# Interface mutations in a minibinder against a DUF2796 protein

The target is a DUF2796 domain-containing protein from Betaproteobacteria.

Target sequence: MKRFLPGLIALLGATAVSAQHAHAPHEHGVAALRVAIDGELLQIEFASPLDNLVGFEHAPRTDKQRKALADAEKLLNRFERLFVVPKAAACTVTGVELEHPLDEHAAHEHADNGHDHKHGDKDGQDGDHAELSVTYTLRCTAPAALDTLQVKVFDAFPRTGRIRAERVSPRGQSAATLSAKQRTLAL

Starting binder sequence: QKLFEAFEKSDNLEDLFDKLEKIYKSKEIDTSLARFLAFFLYRRGIFKKGKSKKNEKLYKDFLKKIQ

Co-folded model of the target and the binder:
Amino acid sequence: MKRFLPGLIALLGATAVSAQHAHAPHEHGVAALRVAIDGELLQIEFASPLDNLVGFEHAPRTDKQRKALADAEKLLNRFERLFVVPKAAACTVTGVELEHPLDEHAAHEHADNGHDHKHGDKDGQDGDHAELSVTYTLRCTAPAALDTLQVKVFDAFPRTGRIRAERVSPRGQSAATLSAKQRTLAL
Amino acid sequence: QKLFEAFEKSDNLEDLFDKLEKIYKSKEIDTSLARFLAFFLYRRGIFKKGKSKKNEKLYKDFLKKIQ
Repeated sequence: MKRFLPGLIALLGATAVSAQHAHAPHEHGVAALRVAIDGELLQIEFASPLDNLVGFEHAPRTDKQRKALADAEKLLNRFERLFVVPKAAACTVTGVELEHPLDEHAAHEHADNGHDHKHGDKDGQDGDHAELSVTYTLRCTAPAALDTLQVKVFDAFPRTGRIRAERVSPRGQSAATLSAKQRTLAL
Repeated sequence: QKLFEAFEKSDNLEDLFDKLEKIYKSKEIDTSLARFLAFFLYRRGIFKKGKSKKNEKLYKDFLKKIQ
């Protein structure tokens, strides 16, 4: 009797509710992770509210806050402090791209003079929910061994309670929520 | 999802960005994901065939379209 509840699971395709993804960056304690693999190329993007990383969400105003941001950036630049790939995959980090919306804003100053013209905005200027993102590029010369990605983020940044992870690969897309109790993403 | 299957069938970055643009404009993906995938496809092209001024222009032009 092949009862397969697969049809039942297909009904749960409603879990592809993308609204959750759109709201994650503004939820304190929640970060986002994206992973893409093709052949020897592995790309990982980690995006987080600044509060999760340093405990504030504005441009640093004090030396203590500037140091906290610098320390967080130093940690983010070291892939191996935040993630574990299988040793057998023989991966090497080939790029780290850190994006600081706050720093770009401060450097220009006139961004706030406010012709953002961006229509995406209803009206508000919302400069008080800063995010930080980093994209890692790796070359893995034994990619058949890339079966999991383990995160160390919860230890490195204890204010992070959950990570909404998306895996994008030739075999399809999947999503999972990681936590201190579930630190491994299947690839 | 069929997104990645289309990416597997082509190494032509112009074709790939045309497909990605269509998916973006149909609102199947948001700007953040579109930027992520565009960077991935561009870096894959460099890895397979080396740097190319044509491909760099294609990538930069695509980013302007999705802002």

All structures here are computed, and every change in binding is a prediction rather than a measurement.

## The amino terminus and helix 3

The first round makes the mutation Q1I, which leaves predicted binding essentially unchanged. Q1, at the binder's amino terminus, has no persistent partner, whereas the isoleucine rests against target Q173 in a shifted pose. A contact at the end of a chain may be too mobile to add much. The starting design remains the incumbent, the best design so far and the basis for the next round.

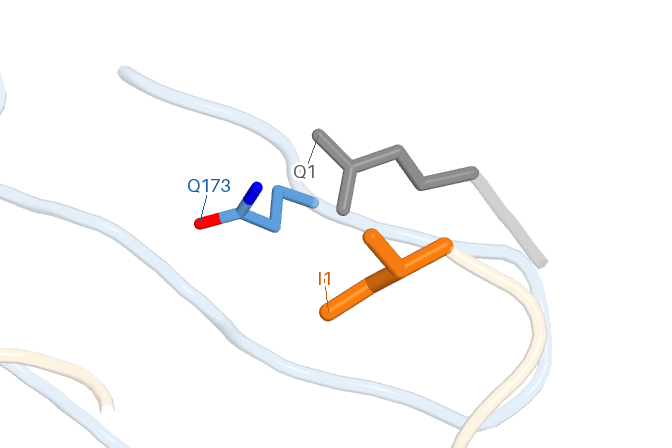
Q1I beside target Q173, with the old side chain in gray, the new one in orange and target residues in blue, as in all the close-ups. Throughout, dashed lines are the polar contacts of just the one model drawn; the discussion ignores those that don't recur across predictions.

Round 2 combines E8K/F40H, and the variant is expected to be a much weaker binder. In the incumbent, E8 of helix 1 lies against target P170, while F40 of helix 3 covers target strand residues A36, I37, D38, L41 and Q43. The variant cannot be placed reliably on the target. A smaller, more polar histidine plausibly suits this partly hydrophobic patch less well, although the charge reversal at position 8 may contribute. Neither mutation is kept.

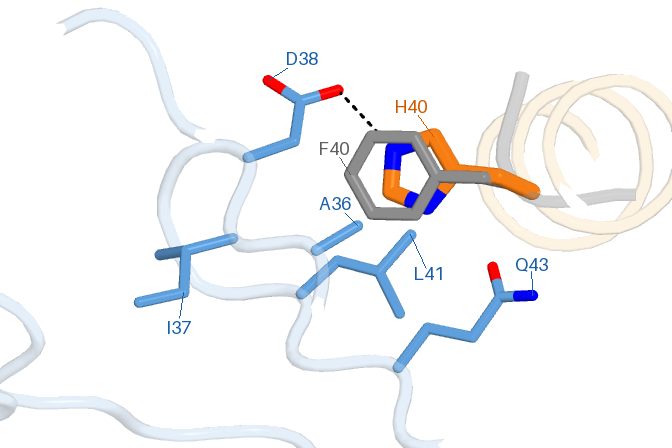
F40H with target A36, I37, D38, L41 and Q43.

S32D, in round 3, gives a predicted gain. The serine, early in helix 3, hydrogen-bonds to target R34; the aspartate lies against that arginine and forms a salt bridge with it. As the binder resettles, L3 and L37 meet target V168 and F36 reaches target I44, while L33 loosens from R34. This mutation stands alone, so the gain belongs to it, probably through both the charge pairing and the new seating. S32D enters the incumbent.

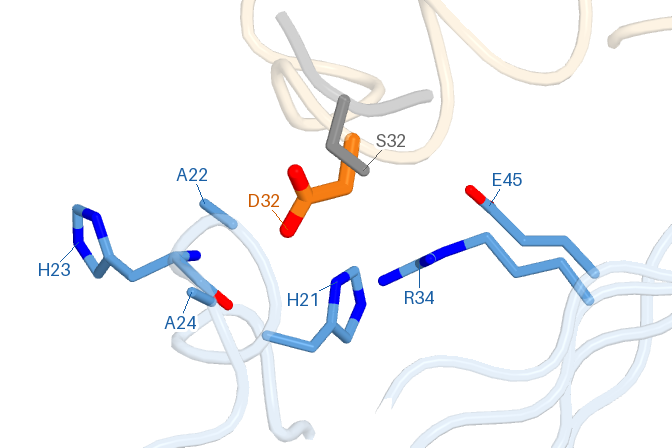
S32D with target R34, E45 and H21 to A24.

## The aromatic positions

With F4M/F47H in round 4, predicted binding stays about level. F4, in helix 1, contacts target D38, V168, S169 and P170, and the methionine moves along the target loop to P170 and R171. At the far end of helix 3, histidine keeps the contact that F47 makes with target R139. Neither phenylalanine appears indispensable, though opposing effects could be cancelling. The incumbent is unchanged.

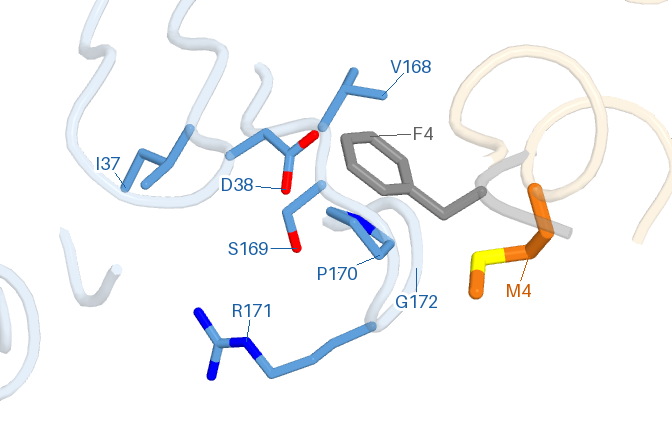
F4M with target I37, D38 and the stretch from V168 to G172.

Round 5 introduces F4Y/F40Y, and the result is a large predicted loss. Y4 retains target S169 and P170 but leaves D38 and V168. Y40 gains a hydrogen bond to target D38 and stays on A36 and L41, yet gives up I37 and Q43. In the altered pose, binder L3 also parts from target V168, and F39 from target E97. The added hydroxyls seem to cost more in packing than the hydrogen bond returns, but their separate effects are unknown. Both are discarded.

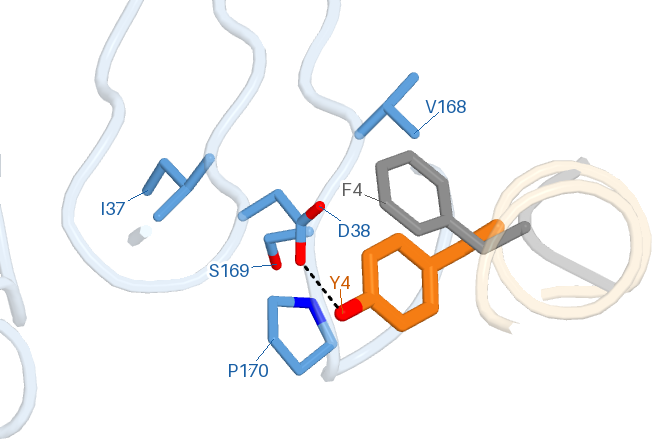
F4Y with target I37, D38, V168, S169 and P170.

The D30A/F36M variant of round 6 is a far poorer predicted binder and is set aside. D30, in the loop before helix 3, touches target H21 and A22 and sits near the like-charged E166, so removing its charge might seem helpful. F36, however, spreads across target R34, V35, A36, Q43, I44 and E45, with a backbone hydrogen bond involving Q43. No dependable arrangement emerges for the variant. A flexible methionine may be unable to replace the broad, flat ring, though D30A cannot be cleared of a role.

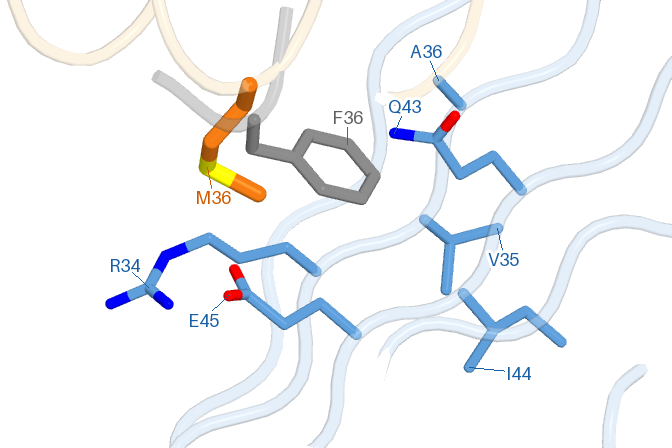
F36M, with the variant laid onto the earlier design's pose, beside target R34, V35, A36, Q43, I44 and E45.

## The flanks of the interface

Round 7 tests R44I alone, which is expected to weaken binding. R44, in helix 3, forms a salt bridge with target D38 and leans on L41. Isoleucine touches both but cannot pair with the carboxylate, and binder L3 slips off target V168 as the pose changes. Nonpolar contact is apparently no substitute for a positive charge here, and R44 stays.

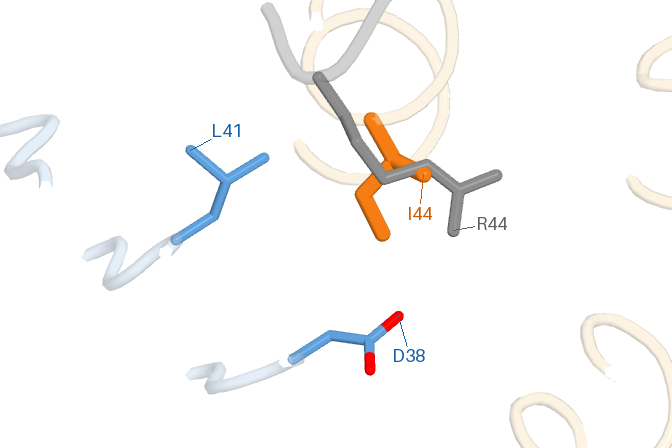
R44I with target D38 and L41.

In round 8, L3I/L33A brings a steep predicted loss. L3, in helix 1, sits against target V168, whereas I3 only grazes Q173. L33, in helix 3, brushes target R34, E166 and Q173, and the alanine keeps just a faint contact with R34. F40 gains a backbone hydrogen bond with target Q43, but D32 loses its hold on R34, salt bridge included, and F36 leaves target I44. The leucine at 33 may help seat its neighbours, although this pair does not isolate it. The incumbent stands.

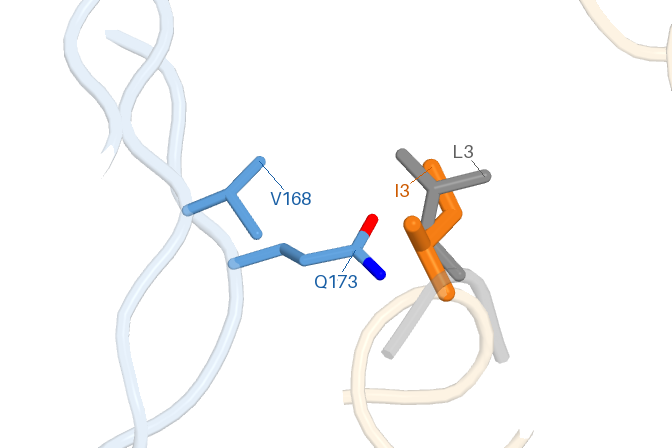
L3I with target V168 and Q173.

F39K/F47M follows in round 9 and yields a better predicted binder. F39, in helix 3, lies over target Q43, E97 and T135, a polar and acidic surface. Lysine keeps the contacts with Q43 and T135, hydrogen-bonds to T135 and forms salt bridges with E97 and E99; binder R43 now pairs with E97 as well. M47 exchanges the phenylalanine's contact with target R139 for E40 and L41. Charge complementarity is an attractive explanation, but the credit cannot be divided, and both mutations are carried forward.

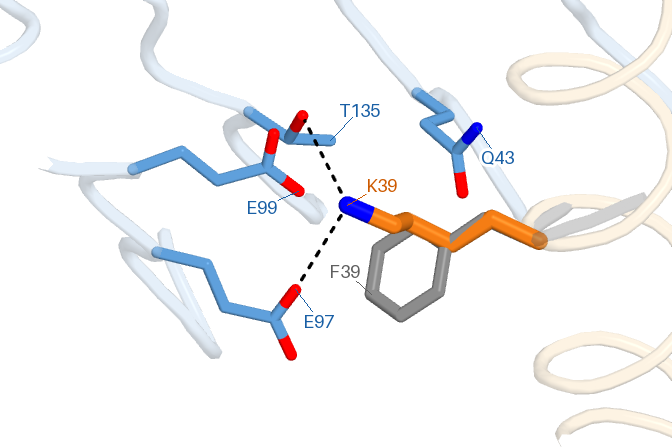
F39K, with the old binder laid onto the new pose, beside target Q43, E97, E99 and T135.

## Around target D38 and L41

Round 10 pairs F40S/K64R, and the design is expected to be a weaker binder. Serine hydrogen-bonds to target Q43 but abandons the ring's packing from A36 to L41. Binder R43 moves against Q43, while F36 loses its backbone hydrogen bond to it, K39 draws away from it and R44 leaves target L41. Position 64, in helix 4, has no lasting target contact as either residue, so the missing ring is the likelier cause. Neither change is adopted.

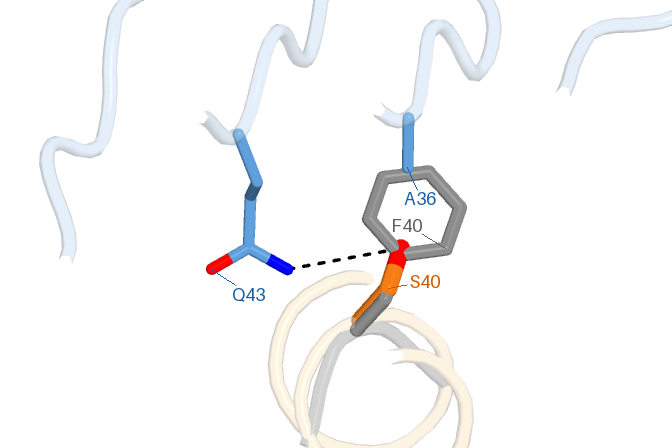
F40S, with the old binder laid onto the new pose, beside target A36 and Q43.

For Q1K/F40W/R44H, in round 11, the predicted loss is large. Position 1 merely trades a glancing contact with target Q173 for one with P170. Tryptophan covers much of the F40 patch but loses target I37 and the backbone hydrogen bond with Q43, and H44 keeps L41 without the salt bridge to D38. That missing bridge echoes R44I, and the larger ring may fit poorly too. The variant is dropped.

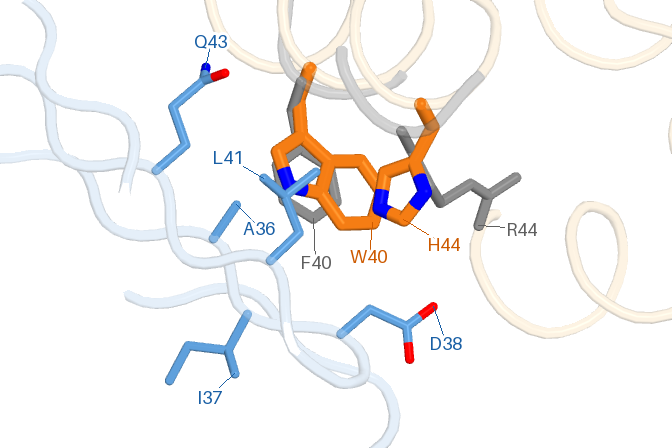
F40W and R44H with target A36, I37, D38, L41 and Q43.

K48R, the sole mutation of round 12, makes no appreciable difference to predicted binding. The lysine, late in helix 3, has no regular partner, while arginine reaches target D38 in a salt bridge. Binder L3 gains target Q173, but K39 loses its hydrogen bond to T135. Since R44 already pairs with D38 in the incumbent, another cation may have little to add. K48 is retained.

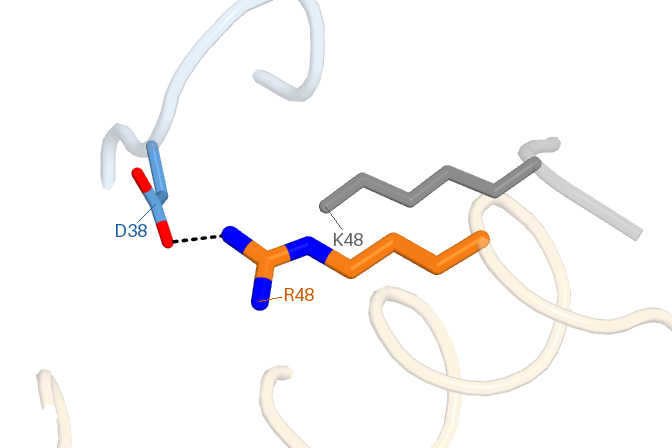
K48R with target D38.

## Helix 3 and the chain ends

Round 13 makes Q1I/L33M/Q67S, again with predicted binding close to the incumbent's. I1 only skims target L5 and Q173, and the carboxy-terminal position 67 stays clear of the target. M33 lies more firmly against target R34 and E166 than leucine does, while the hydrogen bond from K39 to target T135 disappears. Position 33 thus seems to tolerate another long hydrophobic side chain, but nothing is carried forward.

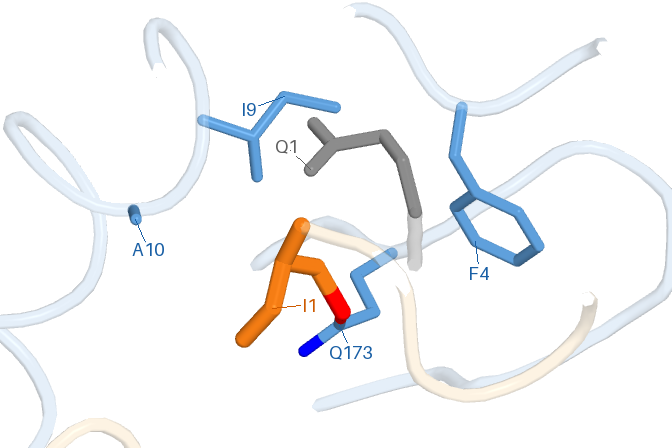
Q1I, with the old binder laid onto the new pose, beside target F4, I9, A10 and Q173.

The K27Q/D32R/F36N variant of round 14 is expected to bind far more weakly. K27 is a loop residue with no settled target contact, but D32R puts a positive charge where the aspartate pairs with target R34, and F36N replaces the ring on the target strands with a small amide. The variant finds no convincing position on the target. Either of these two changes could account for that, and the incumbent is kept.

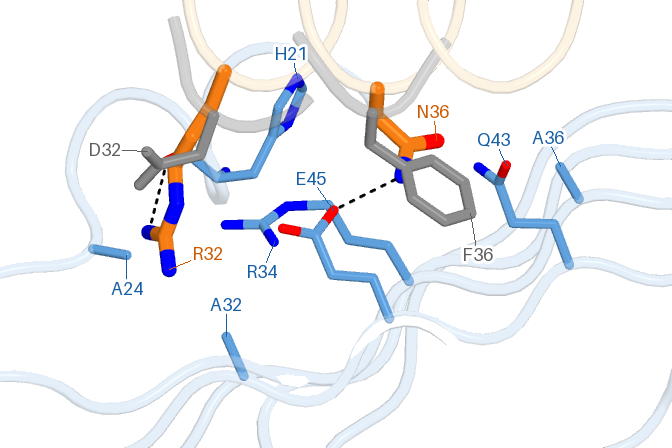
F36N and D32R with target residues including R34, A36, Q43 and E45.

In round 15, L33T/M47Q produces a poorer predicted binder. Threonine, like leucine, makes only light contact with target R34 and E166, while glutamine turns the packing of M47 against target E40 and L41 into a loose approach to these and R139. D32 no longer lies against R34, and binder L37 loses target V168. Both mutations reduce hydrophobic surface, which may loosen helix 3 at either end. They are not retained.

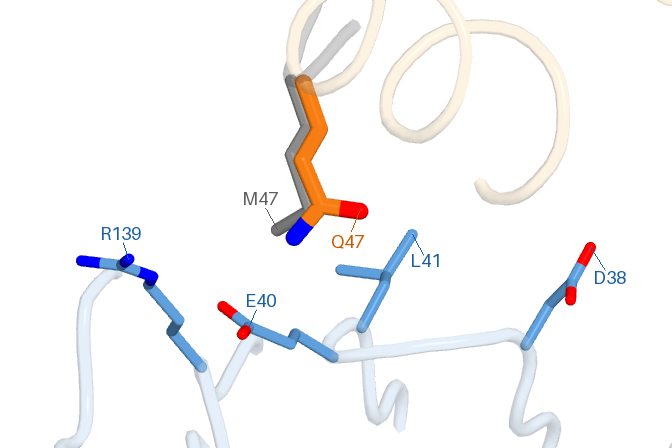
M47Q with target D38, E40, L41 and R139.

Round 16 applies K2N/L3I/F4M, for a predicted gain. Where K2 has no stable partner, N2 hydrogen-bonds to the backbone of target P170. I3 keeps target V168 and adds Q173, including a backbone hydrogen bond, and M4 adds V168 to the phenylalanine's contacts with target D38, S169 and P170. In the new pose, Q1 also makes a backbone hydrogen bond with Q173, and D32 meets target H23. F4M has appeared in a neutral round and L3I in a losing one, so the benefit may depend on N2, on the combination or on the changed background. All three join the incumbent.

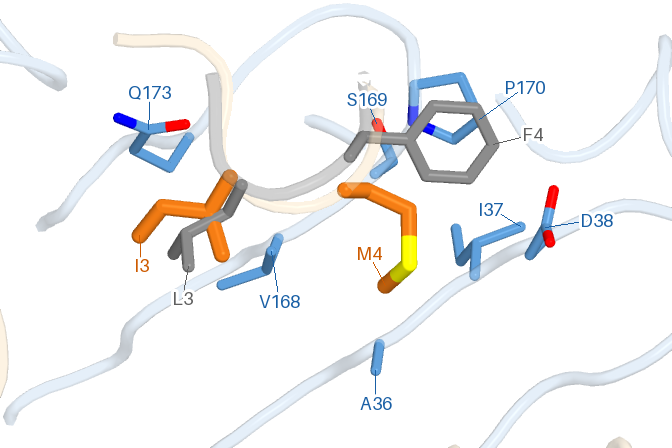
F4M and L3I, with the old binder laid onto the new pose, beside target A36 to D38, V168 to P170, and Q173.

D30E/L33G/F36M, in round 17, is expected to be a much weaker binder. Position 30 has no sustained target contact before or after. Glycine removes the light contacts of L33 with target R34, E166 and V168, and may destabilize the helix. M36 reduces the ring's broad footprint to faint contacts with target R34 and E45. Although M47 regains target E40, I3 loses V168 and its hydrogen bond with Q173, and M4 leaves P170. The disruption thus reaches helix 1, and the variant is rejected.

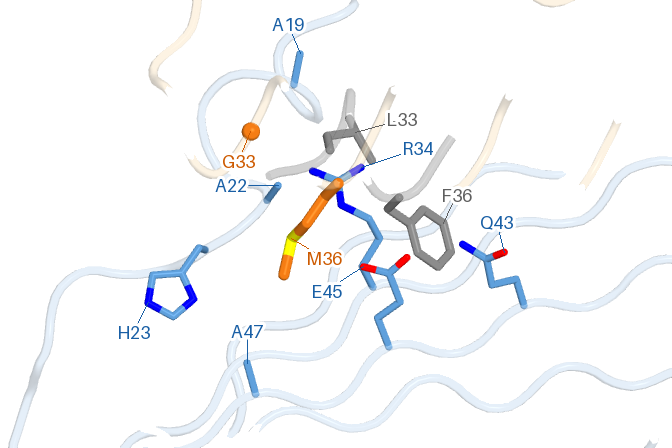
F36M and L33G with target residues including H23, R34, Q43 and E45.

## The interface as a whole

The best design is that of round 16, which carries K2N/L3I/F4M/S32D/F39K/F47M. It is a far better predicted binder than the starting design, and its interface is modelled with confidence.

Final binder sequence: QNIMEAFEKSDNLEDLFDKLEKIYKSKEIDTDLARFLAKFLYRRGIMKKGKSKKNEKLYKDFLKKIQ

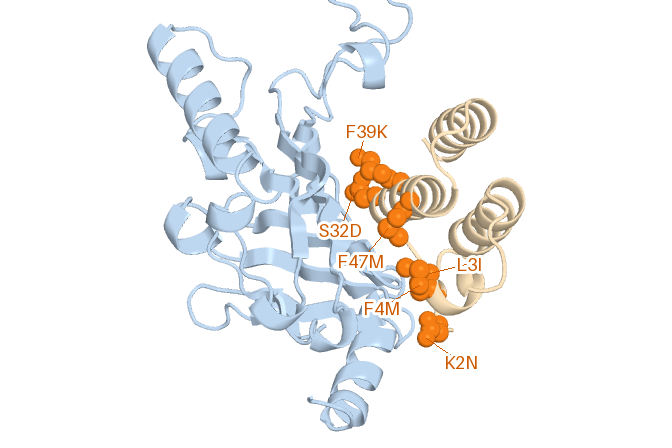
The final complex, with the target in pale blue, the binder in pale orange and the side chains that differ from the start as orange spheres.

The predictions favor phenylalanine at binder positions 36 and 40, lying across the target strands from R34 to E45. Every variant that replaces either ring is a predicted loss, although each also carries other mutations. Around this centre they favor complementary charges: aspartate at 32 for target R34 and arginine at 44 for target D38, both supported by single mutations, and lysine at 39 for target E97 and E99, which arrives together with methionine at 47 beside target L41.

At the amino terminus, the favored combination is N2, I3 and M4, which joins hydrogen bonds to target P170 and Q173 with hydrophobic packing around V168. A long hydrophobic side chain also appears preferable at 33, despite its light contacts. The predictions argue against shrinking that residue, exchanging the central rings for polar, flexible or bulkier side chains, and removing or reversing the paired charges. Extra peripheral contacts, such as those of I1 or R48, bring no predicted advantage on their own.